A tyrosine on one of the target's helices was the most distinctive residue of this site, with several binder side chains gathered around it in the starting model. The target was an ABM domain-containing protein from Alphaproteobacteria, and the binder was a nanobody (VHH). All structures and binding effects described here were predicted by computation, and none was measured in an experiment.

Target sequence: MYFCLSKVEFESKKSMEVLSSYSDTLAKEKGDELGILMRYRVDISENTGIVVFIYENKKDFEKHYNESIKESIDMLKTQGHWIQLNHGDIKSFTVNNNKIKLDFIDQ

Starting nanobody sequence: EVQLVESGGGLVQAGGSLRLSCVASGITIIRLVLAWYRQPPGNERDWVATIVFKRIEYADSVKGRFTVSRDNAKNTLYLQMNSLEPEDTATYYCWDEINDIWGQGTLVTVSS

Predicted structure:
């Protein structure tokens, strides 16, 4: 499995709210097409957020990078935001079974 | 300080075309998240299209007929409207979603 972390310091609280909403929507609509197995977003302050992506392999990350992430980084920097990307192979992954329970509700 | 000014509205016959402009001042347009809205006479404002980075989304009612583009050198957002119908009659607004700033609007009237 492959890991990618994006950290963004937005110019304003409003820009964080707006841009994160569009990013969340894109992941819901095209996440499978982009090769994303898992995504979650964390707001660590009023203007700073982290998004984590998990992929099956590095090739799926490279597809997502070339089709979407690269452009998003360029546009975020052009808009005056700060962004840092870190990625790599997942070497260890642990799930504590008694602490995690998934409930699925049919819709 | 941030201002949006729309222009290019007017009277056009059904099937015709118009291009609306939204000129930004006080900030460069590339730093904005911009949308087009329209308000038909006596009705609420309806979403038309949004540009976020290079992604453009359209309302179903205008998809295929309207095209959004941006000219960063002129600090201008455009709405190209083709195959206009009487139902497209409205005051058209551009909106800066991040700063919650609206332009004053430009009237488009489509006659049958």
């Amino acid at each position: 499995m492959y890991f990618c972390l994006s950290k963004v310091e937005f110019e304003s609280k409003k820009s964080m709210e707006v841009l994160s909403s569009y990013s969340d929507t894109l992941a819901k609509e095209k996440g499978d097409e982009l090769g994303i197995l898992m995504r979650y977003r964390v707001d660590i302050s009023e203007n700073t957020g982290i998004v984590v992506f998990i992929y099956e392999n590095k090739k799926d990350f490279e597809k997502h990078y070339n089709e979407s992430i690269k452009e998003s980084i360029d546009m975020l920097k052009t808009q005056g935001h700060w962004i840092q990307l870190n990625h790599g192979d997942i070497k260890s992954f642990t799930v504590n079974n008694n602490k995690i329970k998934l409930d699925f509700i049919d819709q | 300080e941030v201002q949006l000014v729309e222009s290019g509205g007017g009277l056009v016959q059904a099937g015709g075309s118009l291009r609306l402009s939204c000129v930004a001042s006080g900030i460069t347009i590339i730093r904005l998240v911009l949308a087009w809205y329209r308000q038909p006479p006596g009705n609420e404002r309806d979403w038309v299209a949004t540009i976020v980075f290079k992604r453009i989304e359209y309302a179903d009612s205008v998809k295929g007929r309207f095209t959004v583009s941006r000219d960063n050198a002129k600090n201008t957002l455009y709405l190209q409207m083709n195959s206009l119908e009487p139902e497209d009659t409205a005051t058209y607004y551009c909106w800066d979603e991040i700063n919650d700033i609206w332009g004053q609007g430009t009237l488009v009237t489509v006659s049958s």

Residues were numbered sequentially along each chain, without an antibody numbering scheme. The tyrosine, target Tyr22, met all three binder loops: Val33 of CDR1, Thr50 and Val52 of CDR2, and Glu97 of CDR3. Its neighbours Val18, Leu19 and Leu26 extended the nonpolar surface, while a second helical stretch of the target presented Glu71, Ser72, Met75, Leu76 and Gln79. Each candidate was made from, and compared with, the best design so far, called the parent sequence.

## Candidate 1: I29Q and F53L

Together, I29Q in CDR1 and F53L in CDR2 were predicted to improve binding, and both entered the parent sequence. Ile29 had made no consistent contact, whereas Gln29 rested against target Gln79. Phe53 had touched target Leu19, Met75 and Leu76, and the smaller leucine settled against Ser72 and Met75.

Elsewhere, binder Leu32 gained contact with target Gln79, and binder Ile98 with target Leu19. Binder Ile30 left target Thr78, and binder Arg31 lost both its salt bridge to target Glu11 and its contact with Gln79. With two substitutions and so much rearrangement, neither could be credited alone.

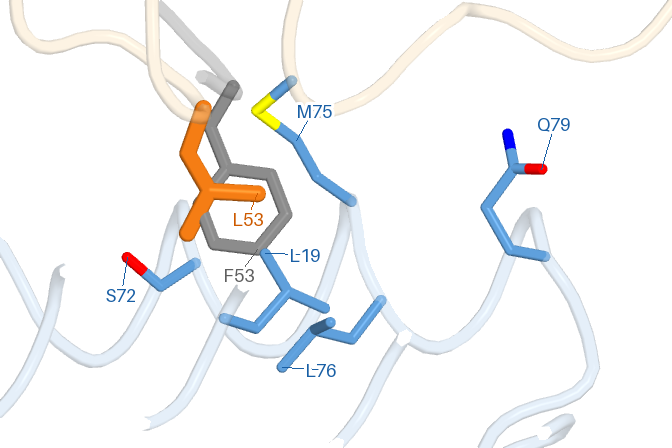
F53L is shown near target Leu19, Ser72, Met75 and Leu76, with the old side chain gray, the new one orange and target residues blue. These views use one predicted model apiece and draw its polar contacts as dashes; the text counts only contacts that most of the models share.

## Candidate 2: V52S

The CDR2 substitution V52S was far inferior by the score. Val52 had lain against target Tyr22, and with serine the nanobody could not be placed reliably on the target. A small hydroxyl-bearing side chain probably offered the aromatic ring too little nonpolar surface.

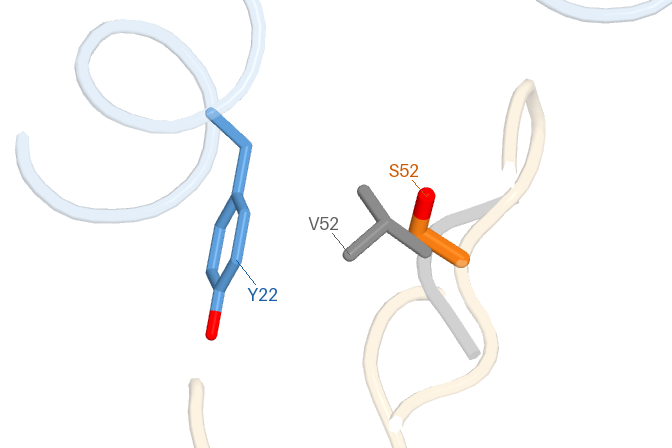
V52S is shown beside target Tyr22, with the variant laid onto the parent's pose.

## Candidate 3: Q29R and E97Y

Combining Q29R in CDR1 with E97Y in CDR3 was predicted to be severely damaging. In the parent, Gln29 touched target Gln79, while Glu97 lay against target Val18 and Tyr22 and formed a hydrogen bond with the latter. No dependable complex emerged for the variant. Losing that bond was one plausible cause, but the arginine could also have contributed.

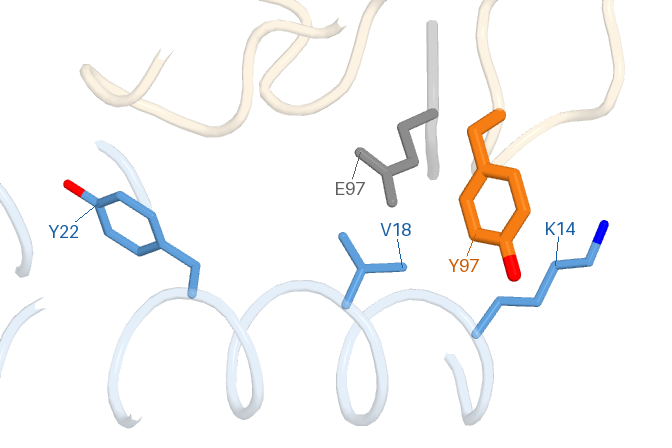
E97Y is shown with target Lys14, Val18 and Tyr22.

## Candidate 4: V33F and R55V

V33F in CDR1, paired with R55V in CDR2, was predicted to impair binding greatly. Val33 had sat against target Val18 and Tyr22, and Arg55 against target Leu26. The variant's binding geometry was too uncertain to read. Phenylalanine may have crowded the helix, or valine may have been too short to reach Leu26.

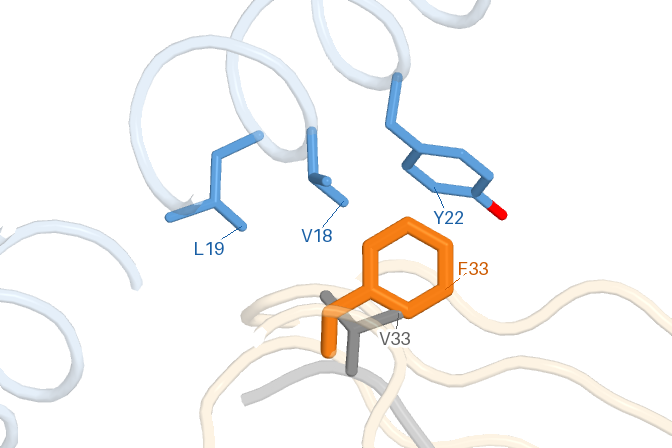
V33F is shown with target Val18, Leu19 and Tyr22.

## Candidate 5: R55F

R55F in CDR2 was predicted to be tolerated, with essentially no change. Phenylalanine kept the arginine's contact with target Leu26 and added target Ser68, while binder Leu53 reached target Leu76. A positive charge therefore seemed dispensable here. The added contacts brought no clear benefit, however, and the parent sequence kept Arg55.

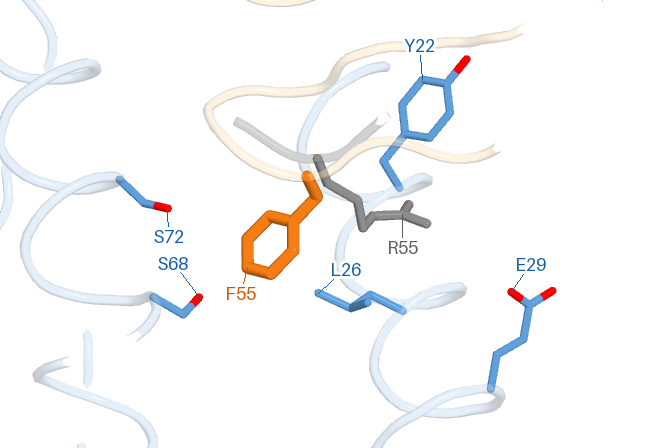
R55F is shown with target Tyr22, Leu26, Glu29, Ser68 and Ser72.

## Candidate 6: I30F

With I30F in CDR1, the design was about level with its parent by the score, and the substitution was not retained. Both residues touched target Met75 and made a backbone hydrogen bond to target Gln79. Such a bond needs no particular side chain, which may explain why the larger ring made so little difference.

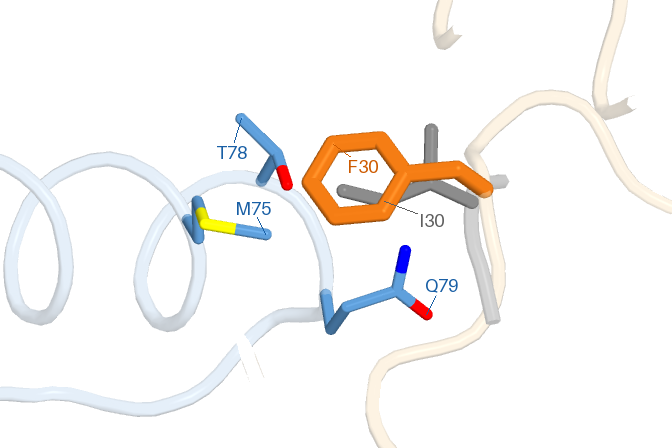
I30F is shown with target Met75, Thr78 and Gln79.

## Candidate 7: L53Q

The CDR2 substitution L53Q was predicted to impair binding. Glutamine preserved leucine's contacts with target Ser72 and Met75 and even added a hydrogen bond to Ser72. An amide must shed water to enter an interface, and the new bond probably did not repay that cost beside the nonpolar methionine.

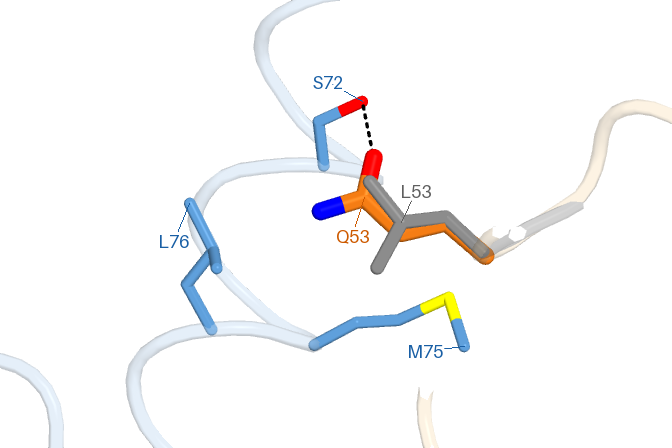
L53Q is shown with target Ser72, Met75 and Leu76.

## Candidate 8: L53N

At the same position, L53N was far inferior by the score. Leucine's fit against target Ser72 and Met75 gave way to a model with no trustworthy placement. Asparagine is close to leucine in size but polar, which suggested that hydrophobic character mattered here. Its shorter reach may explain why it fared worse than glutamine.

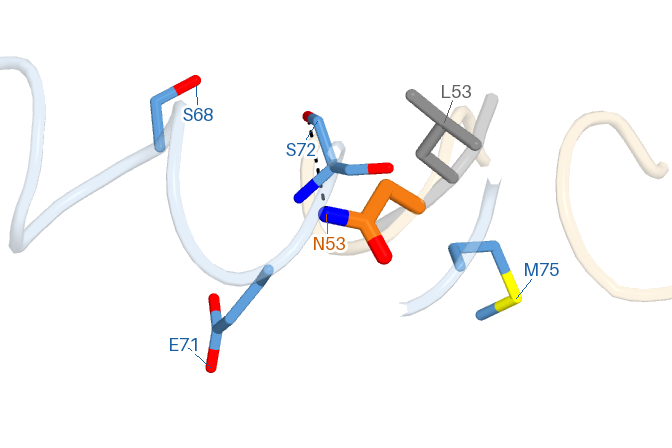
L53N is shown with target Ser68, Glu71, Ser72 and Met75.

## Candidate 9: I98R

In CDR3, I98R was predicted to be highly damaging. Ile98 had nestled against target Ser15, Val18 and Leu19, and the arginine variant found no convincing bound arrangement. A long, charged side chain was probably a poor match for this compact and largely nonpolar patch.

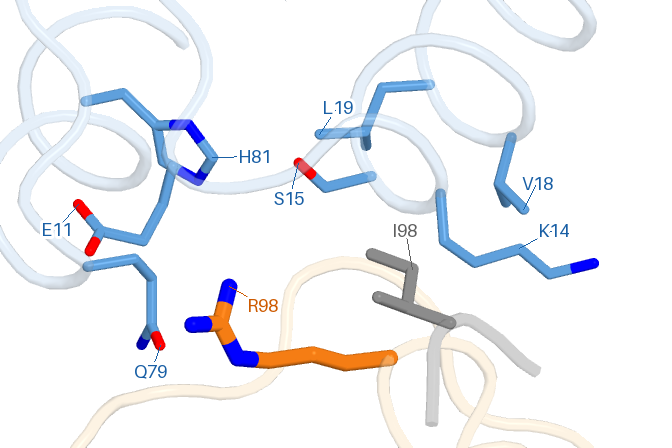
I98R is shown near target Ser15, Val18 and Leu19, with the variant laid onto the parent's pose.

## Candidate 10: I98Y

I98Y placed an aromatic residue at that CDR3 position and was predicted to impair binding severely. The model was too uncertain to show what replaced isoleucine's contacts with target Ser15, Val18 and Leu19. Tyrosine offers ample nonpolar surface, so its bulk, flat shape or hydroxyl may have been the obstacle.

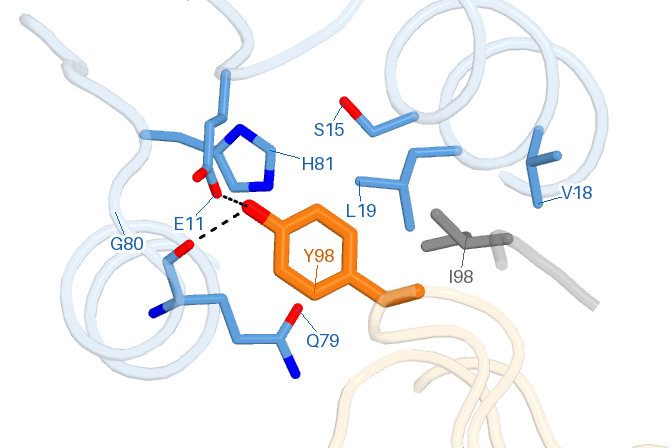
I98Y is shown with target Ser15, Val18, Leu19 and His81.

## Candidate 11: I98M

By the score, I98M was far inferior to the parent sequence. Methionine is hydrophobic and similar to isoleucine in volume, yet it yielded no reliable complex. Taken with arginine and tyrosine, this suggested that the target patch of Ser15, Val18 and Leu19 favored a particular shape. Isoleucine branches next to the backbone and is fairly rigid, whereas methionine is longer and more flexible.

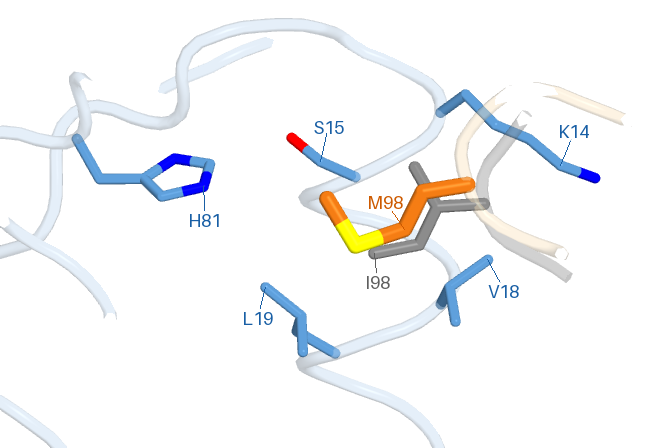
I98M is shown with target Lys14, Ser15, Val18 and Leu19.

## Candidate 12: E97R

The charge reversal E97R in CDR3 was predicted to be damaging. Glu97 had contacted target Val18 and Tyr22, and its carboxylate could accept a hydrogen bond from the tyrosine hydroxyl. Arginine's side chain is a donor and might also have been repelled by nearby target Lys14. Both explanations remained tentative because the variant's placement was uncertain.

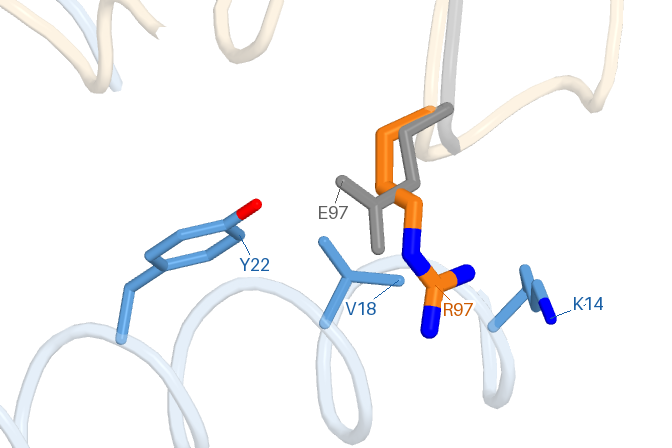
E97R is shown with target Lys14, Val18 and Tyr22.

## Candidate 13: T50W

T50W in CDR2 was predicted to impair binding sharply. Thr50 had been one of the small residues against target Tyr22, and tryptophan left the complex poorly defined. The large indole probably could not fit without displacing its neighbours. Alongside V52S, this suggested a close fit around the tyrosine that was easily disturbed.

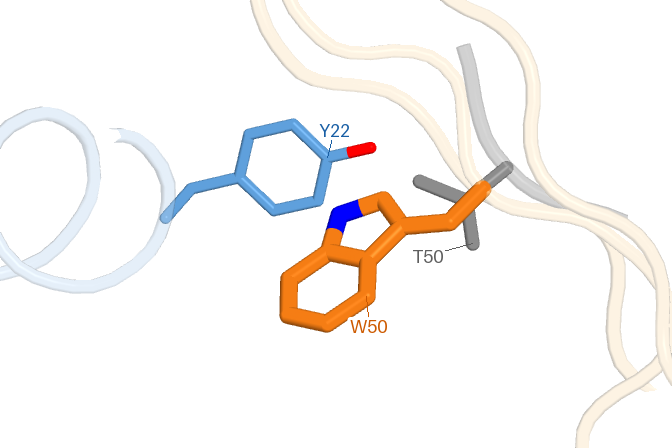
T50W is shown beside target Tyr22.

## Candidate 14: L32Y

The CDR1 substitution L32Y was inferior by the score. Leu32 had touched target Leu19, Met75 and Gln79. Tyrosine kept Leu19 and Gln79, exchanged Met75 for Leu76, and formed a hydrogen bond to target His81. Meanwhile, binder Val33 lost contact with target Tyr22. The ring may have shifted the loop, giving up more next door than it gained locally.

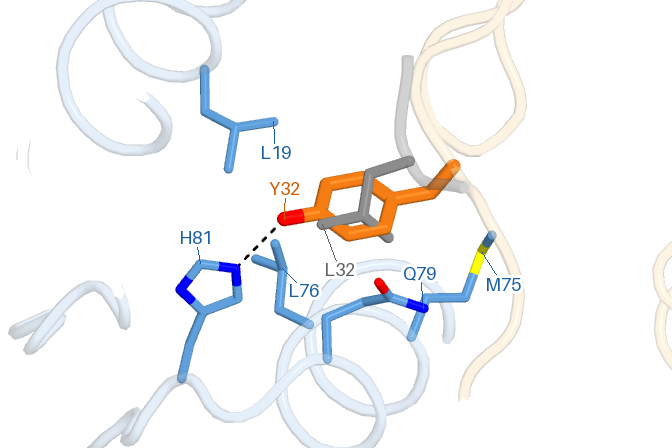
L32Y is shown with target Leu19, Met75, Leu76, Gln79 and His81.

## Candidate 15: K54Q

K54Q in CDR2 was predicted to be advantageous and joined the parent sequence. Lys54 had lain against target Glu71, forming a salt bridge with it and a hydrogen bond to the backbone of target Glu67. Glutamine still touched Glu71 but bonded instead to target Ser72 and to both the backbone and side chain of target Ser68. Binder Leu53 also gained contact with target Leu76.

An amide can both donate and accept hydrogen bonds, which suits a pair of serines. That network appeared to outweigh the salt bridge, an interaction that often contributes little when exposed to water.

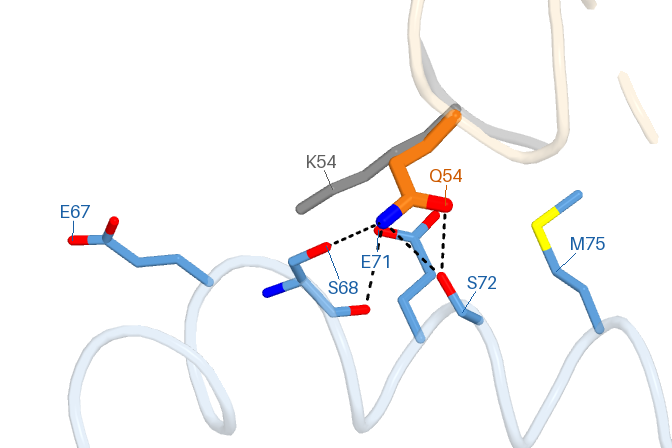
K54Q is shown with target Glu67, Ser68, Glu71 and Ser72.

## Candidate 16: L32G and L53W

L32G in CDR1 and L53W in CDR2 together were far inferior to the new parent by the score. Leu32 had covered target Leu19, Met75 and Gln79, and Leu53 had covered target Ser72, Met75 and Leu76. No credible arrangement was found for the variant. Glycine may have left a cavity and loosened its loop, and tryptophan may have been too bulky, but their effects could not be separated.

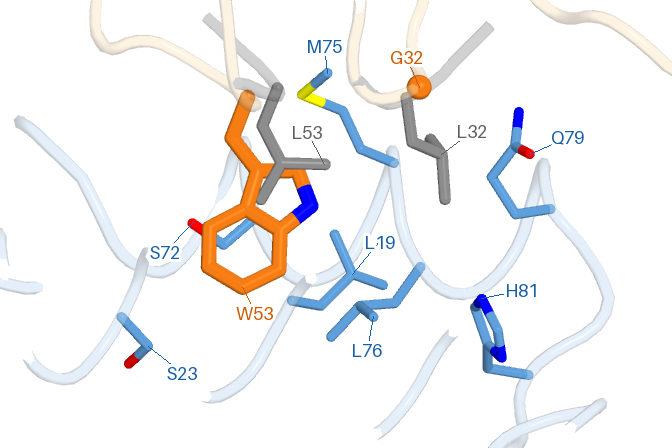
L53W and L32G are shown with target Leu19, Ser72, Met75, Leu76 and Gln79.

## Candidate 17: L53S

On its own, L53S in CDR2 was predicted to be severely damaging. The nanobody could no longer be positioned with confidence, and serine was probably too small and polar to replace leucine against target Ser72, Met75 and Leu76. All three polar replacements at this position fell short, the two shorter ones by more.

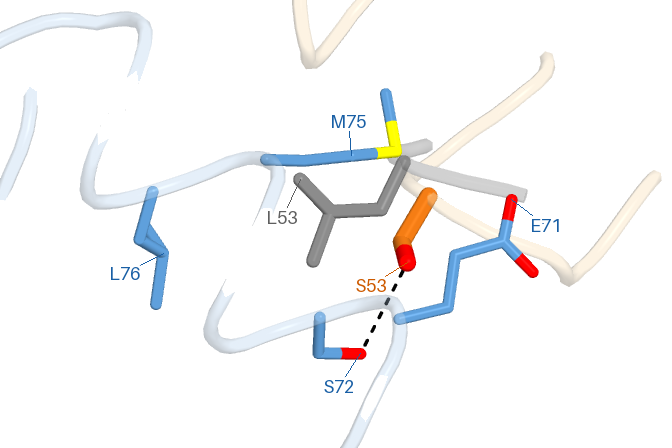
L53S is shown with target Glu71, Ser72, Met75 and Leu76.

## Candidate 18: I30L

I30L in CDR1 was superior by the score and was carried forward. Leucine kept the backbone hydrogen bond to target Gln79 but lost isoleucine's contact with target Met75, so its own contacts did not explain the gain. Nearby, binder Leu32 reached target Leu76, and binder Val33 reached target Leu19. Moving the side-chain branch may have let CDR1 settle more closely, although binder Arg55 also came near the like-charged target Lys30.

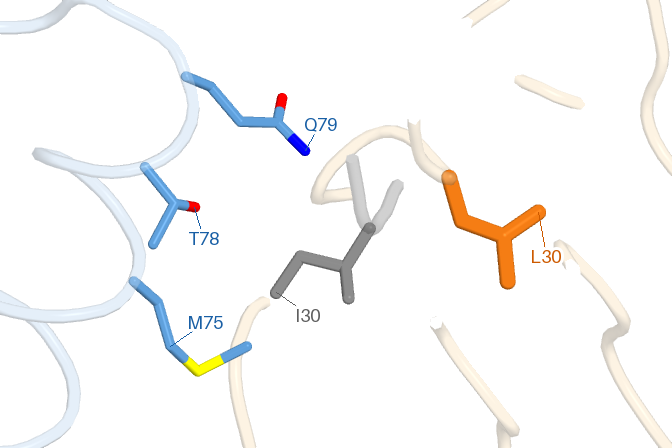
I30L is shown with target Met75, Thr78 and Gln79.

## The resulting design

Candidate 18 was the best overall, carrying I29Q, I30L, F53L and K54Q. It was far superior to the starting nanobody by the score, and its interface was predicted with moderate confidence.

Final sequence: EVQLVESGGGLVQAGGSLRLSCVASGITQLRLVLAWYRQPPGNERDWVATIVLQRIEYADSVKGRFTVSRDNAKNTLYLQMNSLEPEDTATYYCWDEINDIWGQGTLVTVSS

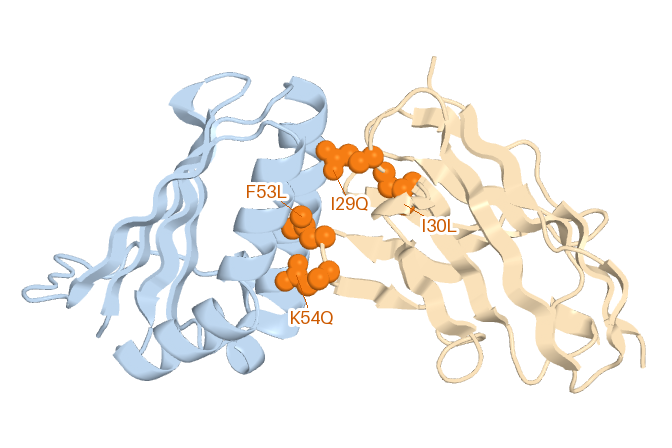
The whole final complex is shown with the target pale blue, the binder pale orange and the side chains that differ from the start as orange spheres.

## What the predictions favored

Around target Tyr22, the predictions favored compact binder side chains, namely Val33, Thr50 and Val52, with Glu97 as a hydrogen-bond acceptor. Serine at 52, tryptophan at 50 and arginine at 97 were each unfavorable, while the evidence against bulk at 33 came only from a paired substitution. Beside target Ser15 and Val18, binder position 98 favored branched isoleucine over every alternative tried, even methionine.

Against target Met75 and Leu76, the models preferred leucine at binder positions 32 and 53, and disfavored tyrosine at 32 and polar residues at 53. Polarity was rewarded at binder position 54, where glutamine met target Ser68 and Ser72. Target Gln79 was held by binder Gln29 and the backbone of position 30, where leucine did best. Binder positions 30 and 55 both tolerated phenylalanine without benefiting from it.

Overall, the predictions favored a close nonpolar fit with well-matched hydrogen bonds at its edge. They argued against crowding the tyrosine, and against adding a hydrogen bond at the expense of that nonpolar fit.